Student: A methionine on one of its helices marks the site on our target, an ABM domain-containing protein from Acetobacteraceae.

The target sequence is MAKSLYATLKALPGKRETLRDLLTKLAGDVRVEPGCERFMVYTLASDPDLFHVEETYRNDAAFKAHMATEHGKVFNQTITPLVEGGGSEVVFLDAVI

The starting binder, a nanobody, is QVQLVESGGALVQPGGSLRLSCAASGFTVEFLYERWYRQAPGKEREWVATIIVVNDVTAYEDSVKGRFTISRDDARNTVYLQMNSLKPEDTAVYYCAKQSIDGTVRDEPYSWGQGTQVTVSS

Predicted complex (target, then binder):
């Protein structure tokens, strides 16, 4: 069963461009993971510091593999001084259709 | 439903230390994030510290960096906050939050527990 989620990252003041660039690079790395089906990066139209990332992985095992990647670890370490809460907020989703 | 129970809060003098604990009951699940928050009287709840369970990456709010350390004990399903060099501005109710890797337990504070009171006064 596919694993779907969204992640939210709120850039700290002055860190928006750095975070955008890091998320752009991460998207390239994640999209080539064998189990990644979707990885899309947005900001809210009302708040360009608030990044919204939509993700889908083939199954739970693919998501766990995603979480264990070196590119994910490096990203998570790099963003700690850039975002509120030191990392993303994740909400898991169940598909309706 | 997972219950999170904070403990370890006390009255201490400035410069003192405390170790807070947060135990999860009712589940054996893998956690993704574990965090501490605090709320001082008349203020909004604020983030204090985070640990990312899969790789032990930690992050801290600027005013506590170098003084507080978040850690975890997987065997006890418990997250800790070691607080050193305490200051009066650290006075607050402290709350923990955890998010499971499968989404059954949320890190987001829709249902906060009672917290544990830390008071730093001379």

How do they meet?

Tutor: Numbering runs sequentially along each chain, without an antibody scheme. That methionine, M67, and the target's strand residue V90 both touch binder L32 in CDR1. CDR2 lies along the target's helical K73, N76, Q77 and T80, while CDR3 reaches its F63, K64 and V90. All structures and binding effects here are computed, and would take experiments to confirm.

Student: For the first round, how does G103→T rate as a change to binding?

Tutor: Beneficial, the prediction says. Glycine in CDR3 only grazes target F92, whereas threonine rests against target K3, and binder V57 picks up target K73. Having a side chain here probably extends the interface. This becomes the working design, the basis for the next comparison.

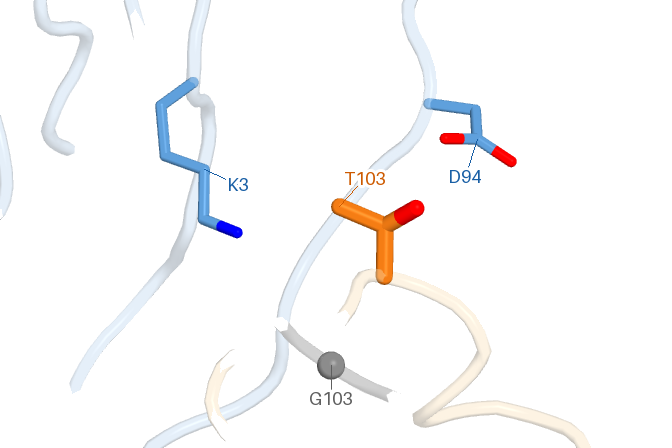
G103→T near target K3 and D94, with the old binder laid onto the new pose, the old residue gray, the new one orange and target residues blue. Dashes in these pictures mark polar contacts in a single prediction; the description keeps to bonds found in a majority of the models.

Student: Assume I52→T is introduced. Is binding predicted to drop?

Tutor: Yes, it is predicted to drop sharply. This CDR2 isoleucine leans on target N76, while threonine finds no lasting partner. Binder I101 also trades target F63 and K64 for F92. A smaller, more polar side chain seems to fill the space poorly, so I52 stays.

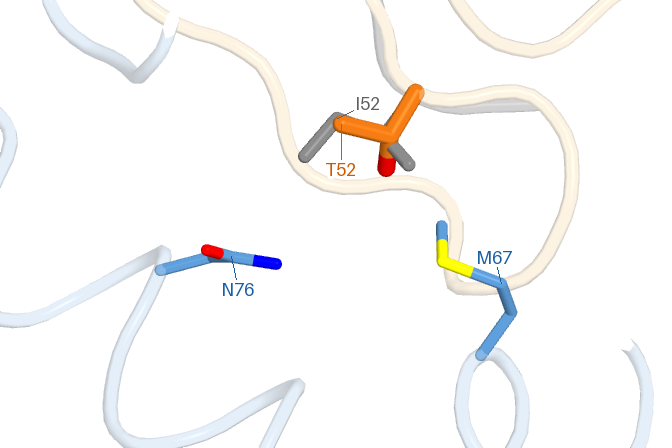
I52→T beside target M67 and N76.

Student: Is D56→G likely to make the binder stickier?

Tutor: Yes, it is expected to be stickier, and it joins the working design. Neither residue at this CDR2 position holds a target contact, so contacts don't explain the gain. Glycine may let the loop turn more comfortably.

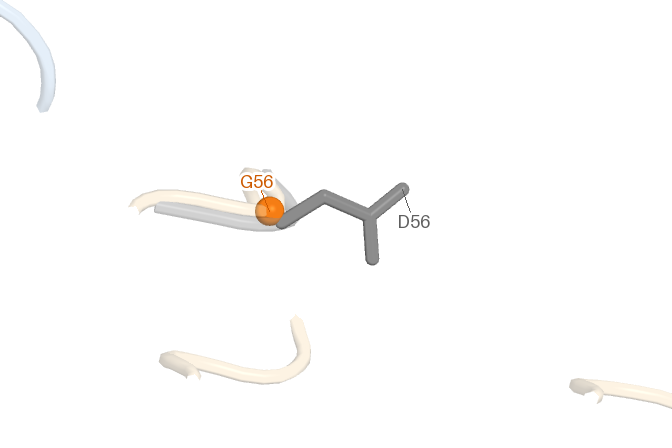
D56→G, with no target residue close enough to draw.

Student: Quick question: does V57→T improve predicted binding?

Tutor: No, predicted binding is far worse. Valine in CDR2 sits against target K73, N76 and Q77. Threonine loses K73, as does binder N55, and binder I101 leaves target F63. The two side chains have similar shapes, which suggests that a hydroxyl suits this helix face less than a methyl does. V57 stays.

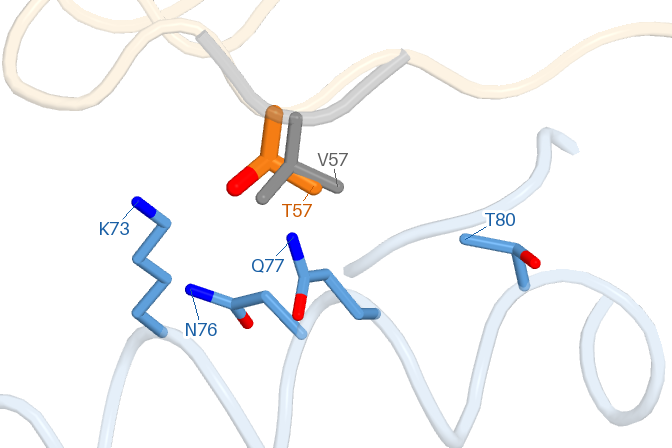
V57→T among target K73, N76, Q77 and T80.

Student: How would you rate N55→E?

Tutor: Very harmful to computed binding. Glutamate keeps this CDR2 position against target K73 and adds contact with target N76, including a hydrogen bond, so the contacts alone don't account for it. Partly burying a charge may cost more than the bond repays. The working design is unchanged.

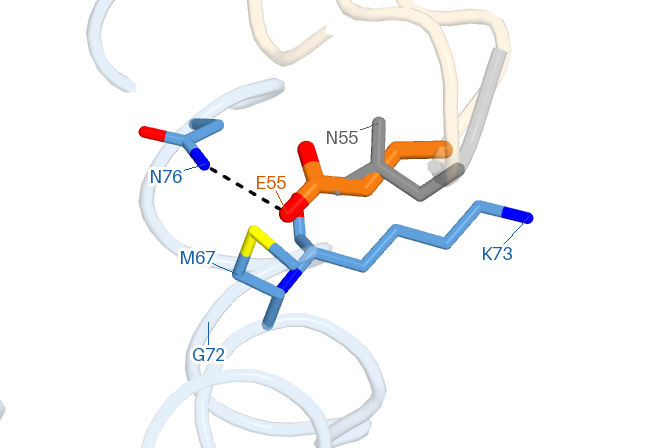
N55→E with target M67, G72, K73 and N76.

Student: Suppose R106→Q goes in. Is binding predicted to fall?

Tutor: No, it is predicted to stay level. The CDR3 arginine forms a salt bridge with target D94, and glutamine has no stable contact. That bridge may be worth little, as is common when water competes for both charges. The replacement is not kept.

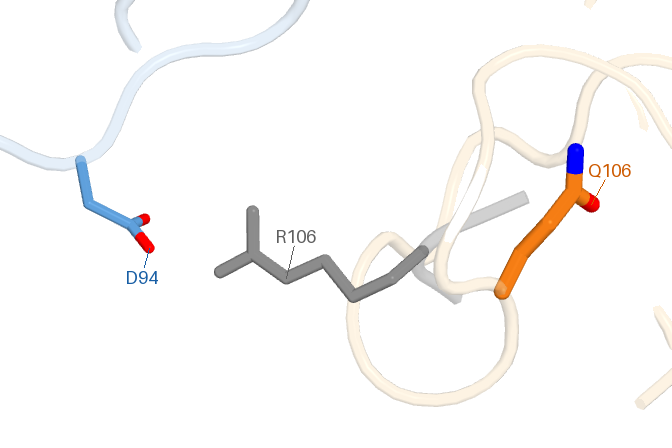
R106→Q near target D94.

Student: Should we expect a stickier binder from T50→Y?

Tutor: No, expect about the same binding. Threonine in CDR2 just brushes target G85. Tyrosine covers the target's G86 and G87 and hydrogen-bonds to the G86 backbone. Binder L32 gains target F63, but binder Y33 and A59 lose target V90 and G86, respectively. The gains and losses plausibly cancel, and T50 stays.

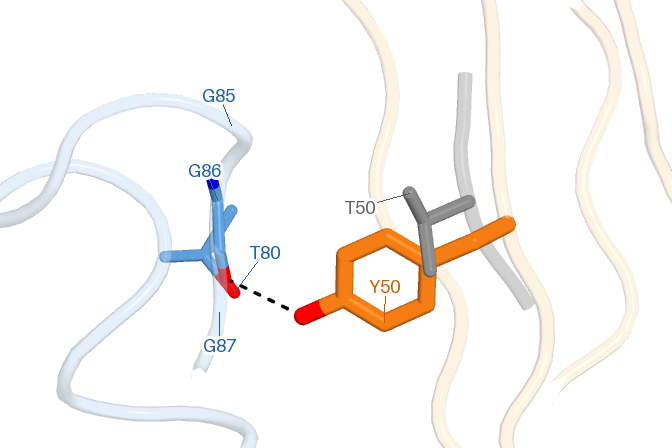
T50→Y beside target T80, G85, G86 and G87.

Student: Does T50→H/V57→W/T103→F make the modelled binding better?

Tutor: No, modelled binding is much worse. Histidine meets target G86, tryptophan keeps target K73 and N76 but loses Q77, and phenylalanine touches target K3 instead of F92, where T103 now rests in the working design. Binder N55 swaps target K73 for a bond to the M67 backbone, and binder A59 loses target G86. Added bulk may disturb the fit, but no single replacement can be blamed. None is kept.

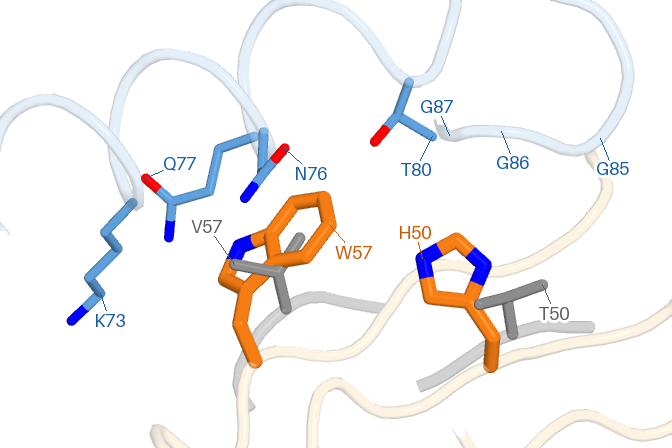
V57→W and T50→H with target K73, N76, Q77, T80, G85, G86 and G87.

Student: What is the rating for Y33→D?

Tutor: Strongly harmful, by prediction. The CDR1 tyrosine lies against target S88 and V90, hydrogen-bonding to the serine's side chain and backbone. Aspartate holds none of this, and binder Y110 loses its bond to target E89. Beyond the lost contacts, a negative charge near E89 may be unwelcome. Tyrosine stays this round.

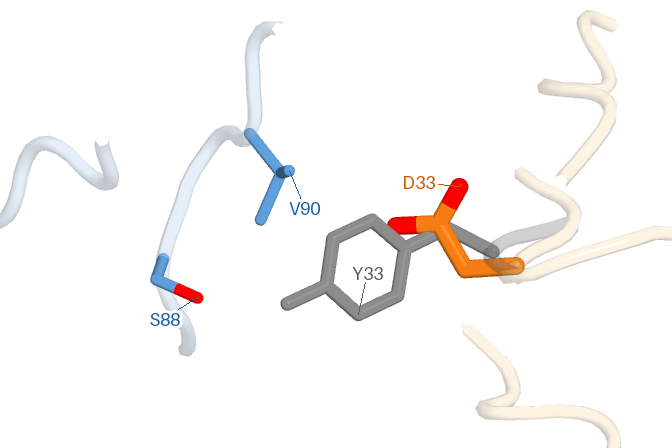
Y33→D near target S88 and V90.

Student: With T103→Y introduced, is binding predicted to drop?

Tutor: Yes, it is predicted to drop. Threonine touches target F92, while tyrosine reaches both K3 and F92 and hydrogen-bonds to the target's S4 backbone. Those additions leave the decline unexplained, though the ring might strain CDR3. T103 stays.

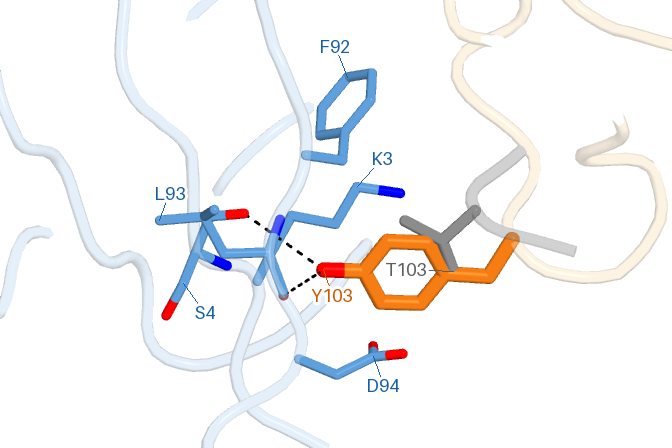
T103→Y among target K3, S4, F92, L93 and D94.

Student: Is T58→N likely to add stickiness?

Tutor: No, predicted binding is essentially unchanged. Both small polar residues only skim target T80 from CDR2, so the position appears peripheral. The working design keeps T58.

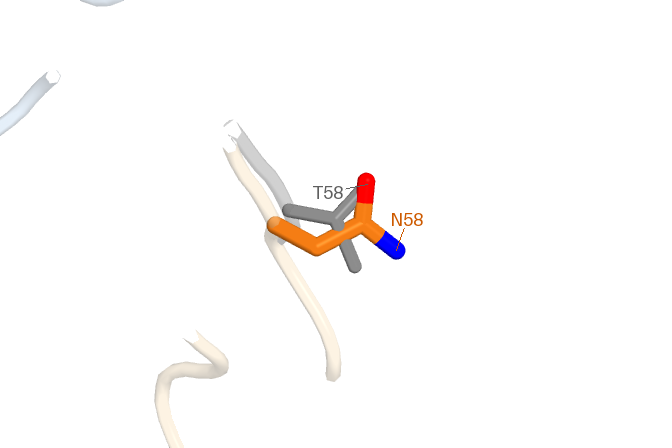
T58→N, with no target residue within drawing distance.

Student: Briefly, does N55→Q give better computed binding?

Tutor: Yes, computed binding goes up. Glutamine retains asparagine's contact with target K73 and adds hydrogen bonds to target N76 and the M67 backbone. It has glutamate's reach but is neutral and can donate hydrogen bonds, which may explain their opposite results. Q55 is carried forward.

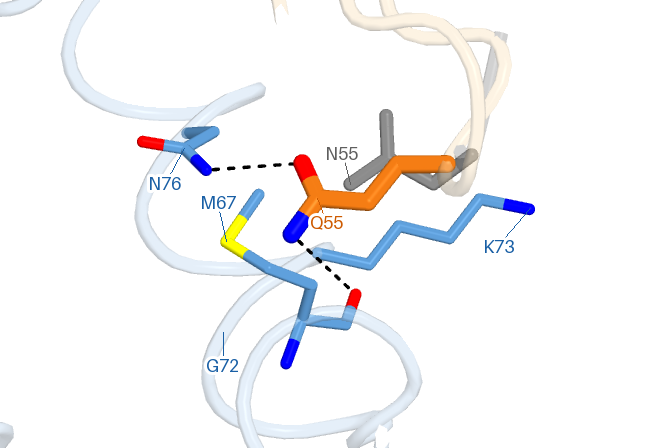
N55→Q with target M67, G72, K73 and N76.

Student: Rate L32→R/R35→H/Q99→M as a modification.

Tutor: Most likely very harmful, according to the prediction. Beforehand, binder L32 nestles against target M67, V90 and F92, binder R35 bonds to the target's S88 backbone and pairs with its E89, and binder Q99 bonds to its V90 backbone. The variant cannot be placed reliably, so its contacts are unknown. Arginine in a hydrophobic patch is a plausible problem, but this round doesn't isolate it. All three are set aside.

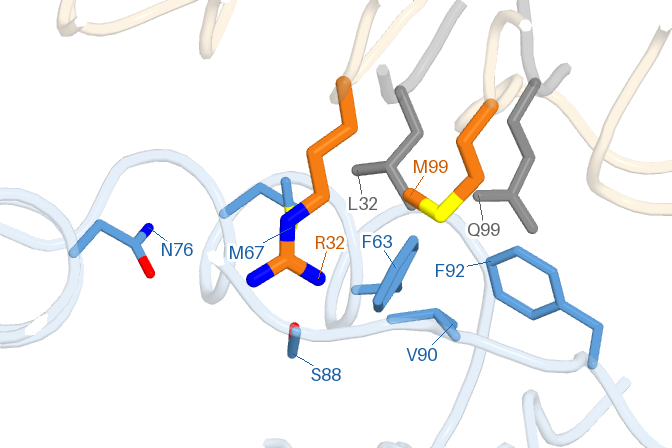
L32→R and Q99→M with target F63, M67, N76, S88, V90 and F92.

Student: Assume Y33→Q/V54→I/R106→G is made. Is binding predicted to drop?

Tutor: No, it is predicted to rise. Glutamine gives up tyrosine's hydrogen bond and only grazes target S88 and V90. Isoleucine in CDR2 touches target M67 and A68, as valine does, while glycine loses the bridge to target D94. Binder L32 gains target F63. Fuller hydrophobic packing may help, and neutral glutamine may be tolerated where aspartate isn't, but credit belongs to the set. All three enter the working design.

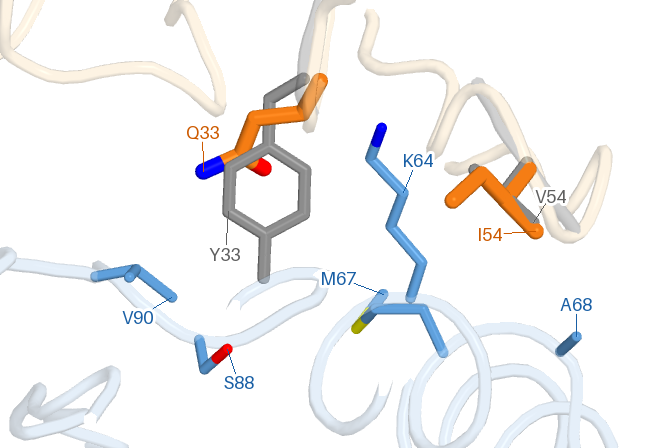
V54→I and Y33→Q with target K64, M67, A68, S88 and V90.

Student: Is E30→D expected to make it stickier?

Tutor: No, expected binding is about the same. Either acid in CDR1 forms a salt bridge with target K64, so the shorter reach seems sufficient. E30 stays.

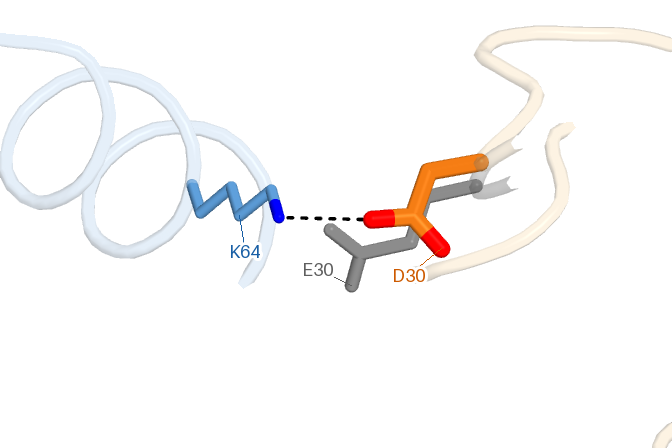
E30→D beside target K64.

Student: Does I52→E help predicted binding?

Tutor: No, it is predicted to bind far worse. Glutamate loses isoleucine's contact with target N76 and scarcely reaches M67. Binder Q55 gives up its packing against target M67 and its bond to N76, engaging A68 and T69 instead. Together with the threonine result, this suggests a need for hydrophobic bulk. I52 remains.

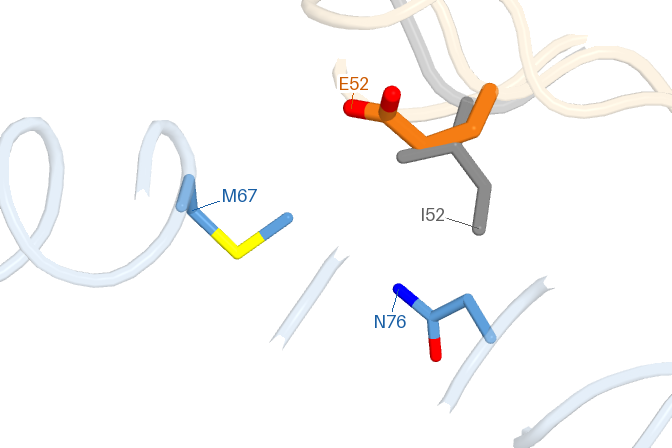
I52→E near target M67 and N76.

Student: How does R35→H rate on its own?

Tutor: Neutral, in the prediction, and it is not kept. Histidine loses arginine's bond to the target's S88 backbone and its salt bridge with E89, with no steady contact in exchange. Those links appear dispensable here. That points toward L32→R, Q99→M or the combination in the earlier triple, although the background has since changed.

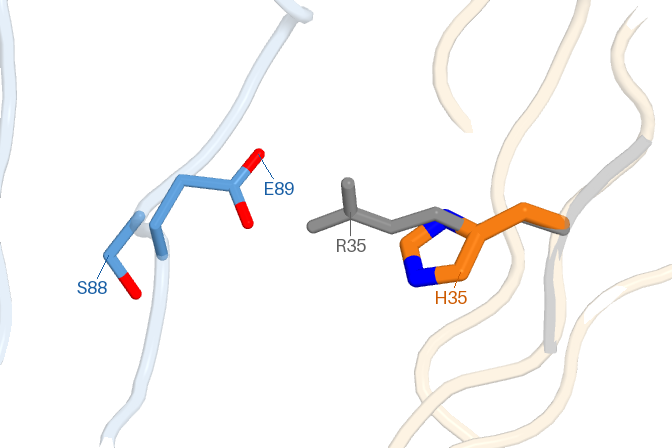
R35→H beside target S88 and E89.

Student: Which design ranks best overall?

Tutor: The one carrying Y33→Q/V54→I/N55→Q/D56→G/G103→T/R106→G. It is predicted to bind far better than the start, with a confidently modelled interface.

Its sequence is QVQLVESGGALVQPGGSLRLSCAASGFTVEFLQERWYRQAPGKEREWVATIIVIQGVTAYEDSVKGRFTISRDDARNTVYLQMNSLKPEDTAVYYCAKQSIDTTVGDEPYSWGQGTQVTVSS

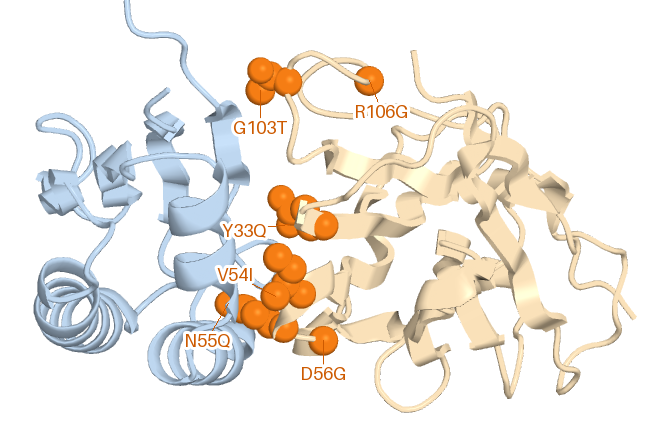
The final complex, with the target pale blue, the binder pale orange and side chains that differ from the start as orange spheres.

Student: So what does this target want from a binder?

Tutor: The predictions favor hydrophobic side chains of moderate size along its helical face. Binder I52 meets target N76, and binder V57 spans K73, N76 and Q77, with polar replacements faring badly at both positions. Binder L32 covers target F63, M67, V90 and F92, and binder I54 covers M67 and A68, though neither position is varied alone. Beside these, the predictions favor a long neutral amide at binder position 55, glycine at 56, and threonine over glycine or tyrosine at 103.

Around that core, binder W47 and A59 rest against the target's loop at G86, binder I101 touches its F63, and binder Q99 and Y110 hydrogen-bond to its strand at V90 and E89. Either acid serves at binder position 30, while the salt bridges from 35 and 106 seem optional.

The predictions argue against negative charge at binder positions 33, 52 and 55, and against enlarging 50, 57 and 103 together or making L32→R/R35→H/Q99→M. They appear to reward side chains whose size and polarity fit their surroundings more than those that simply add contacts.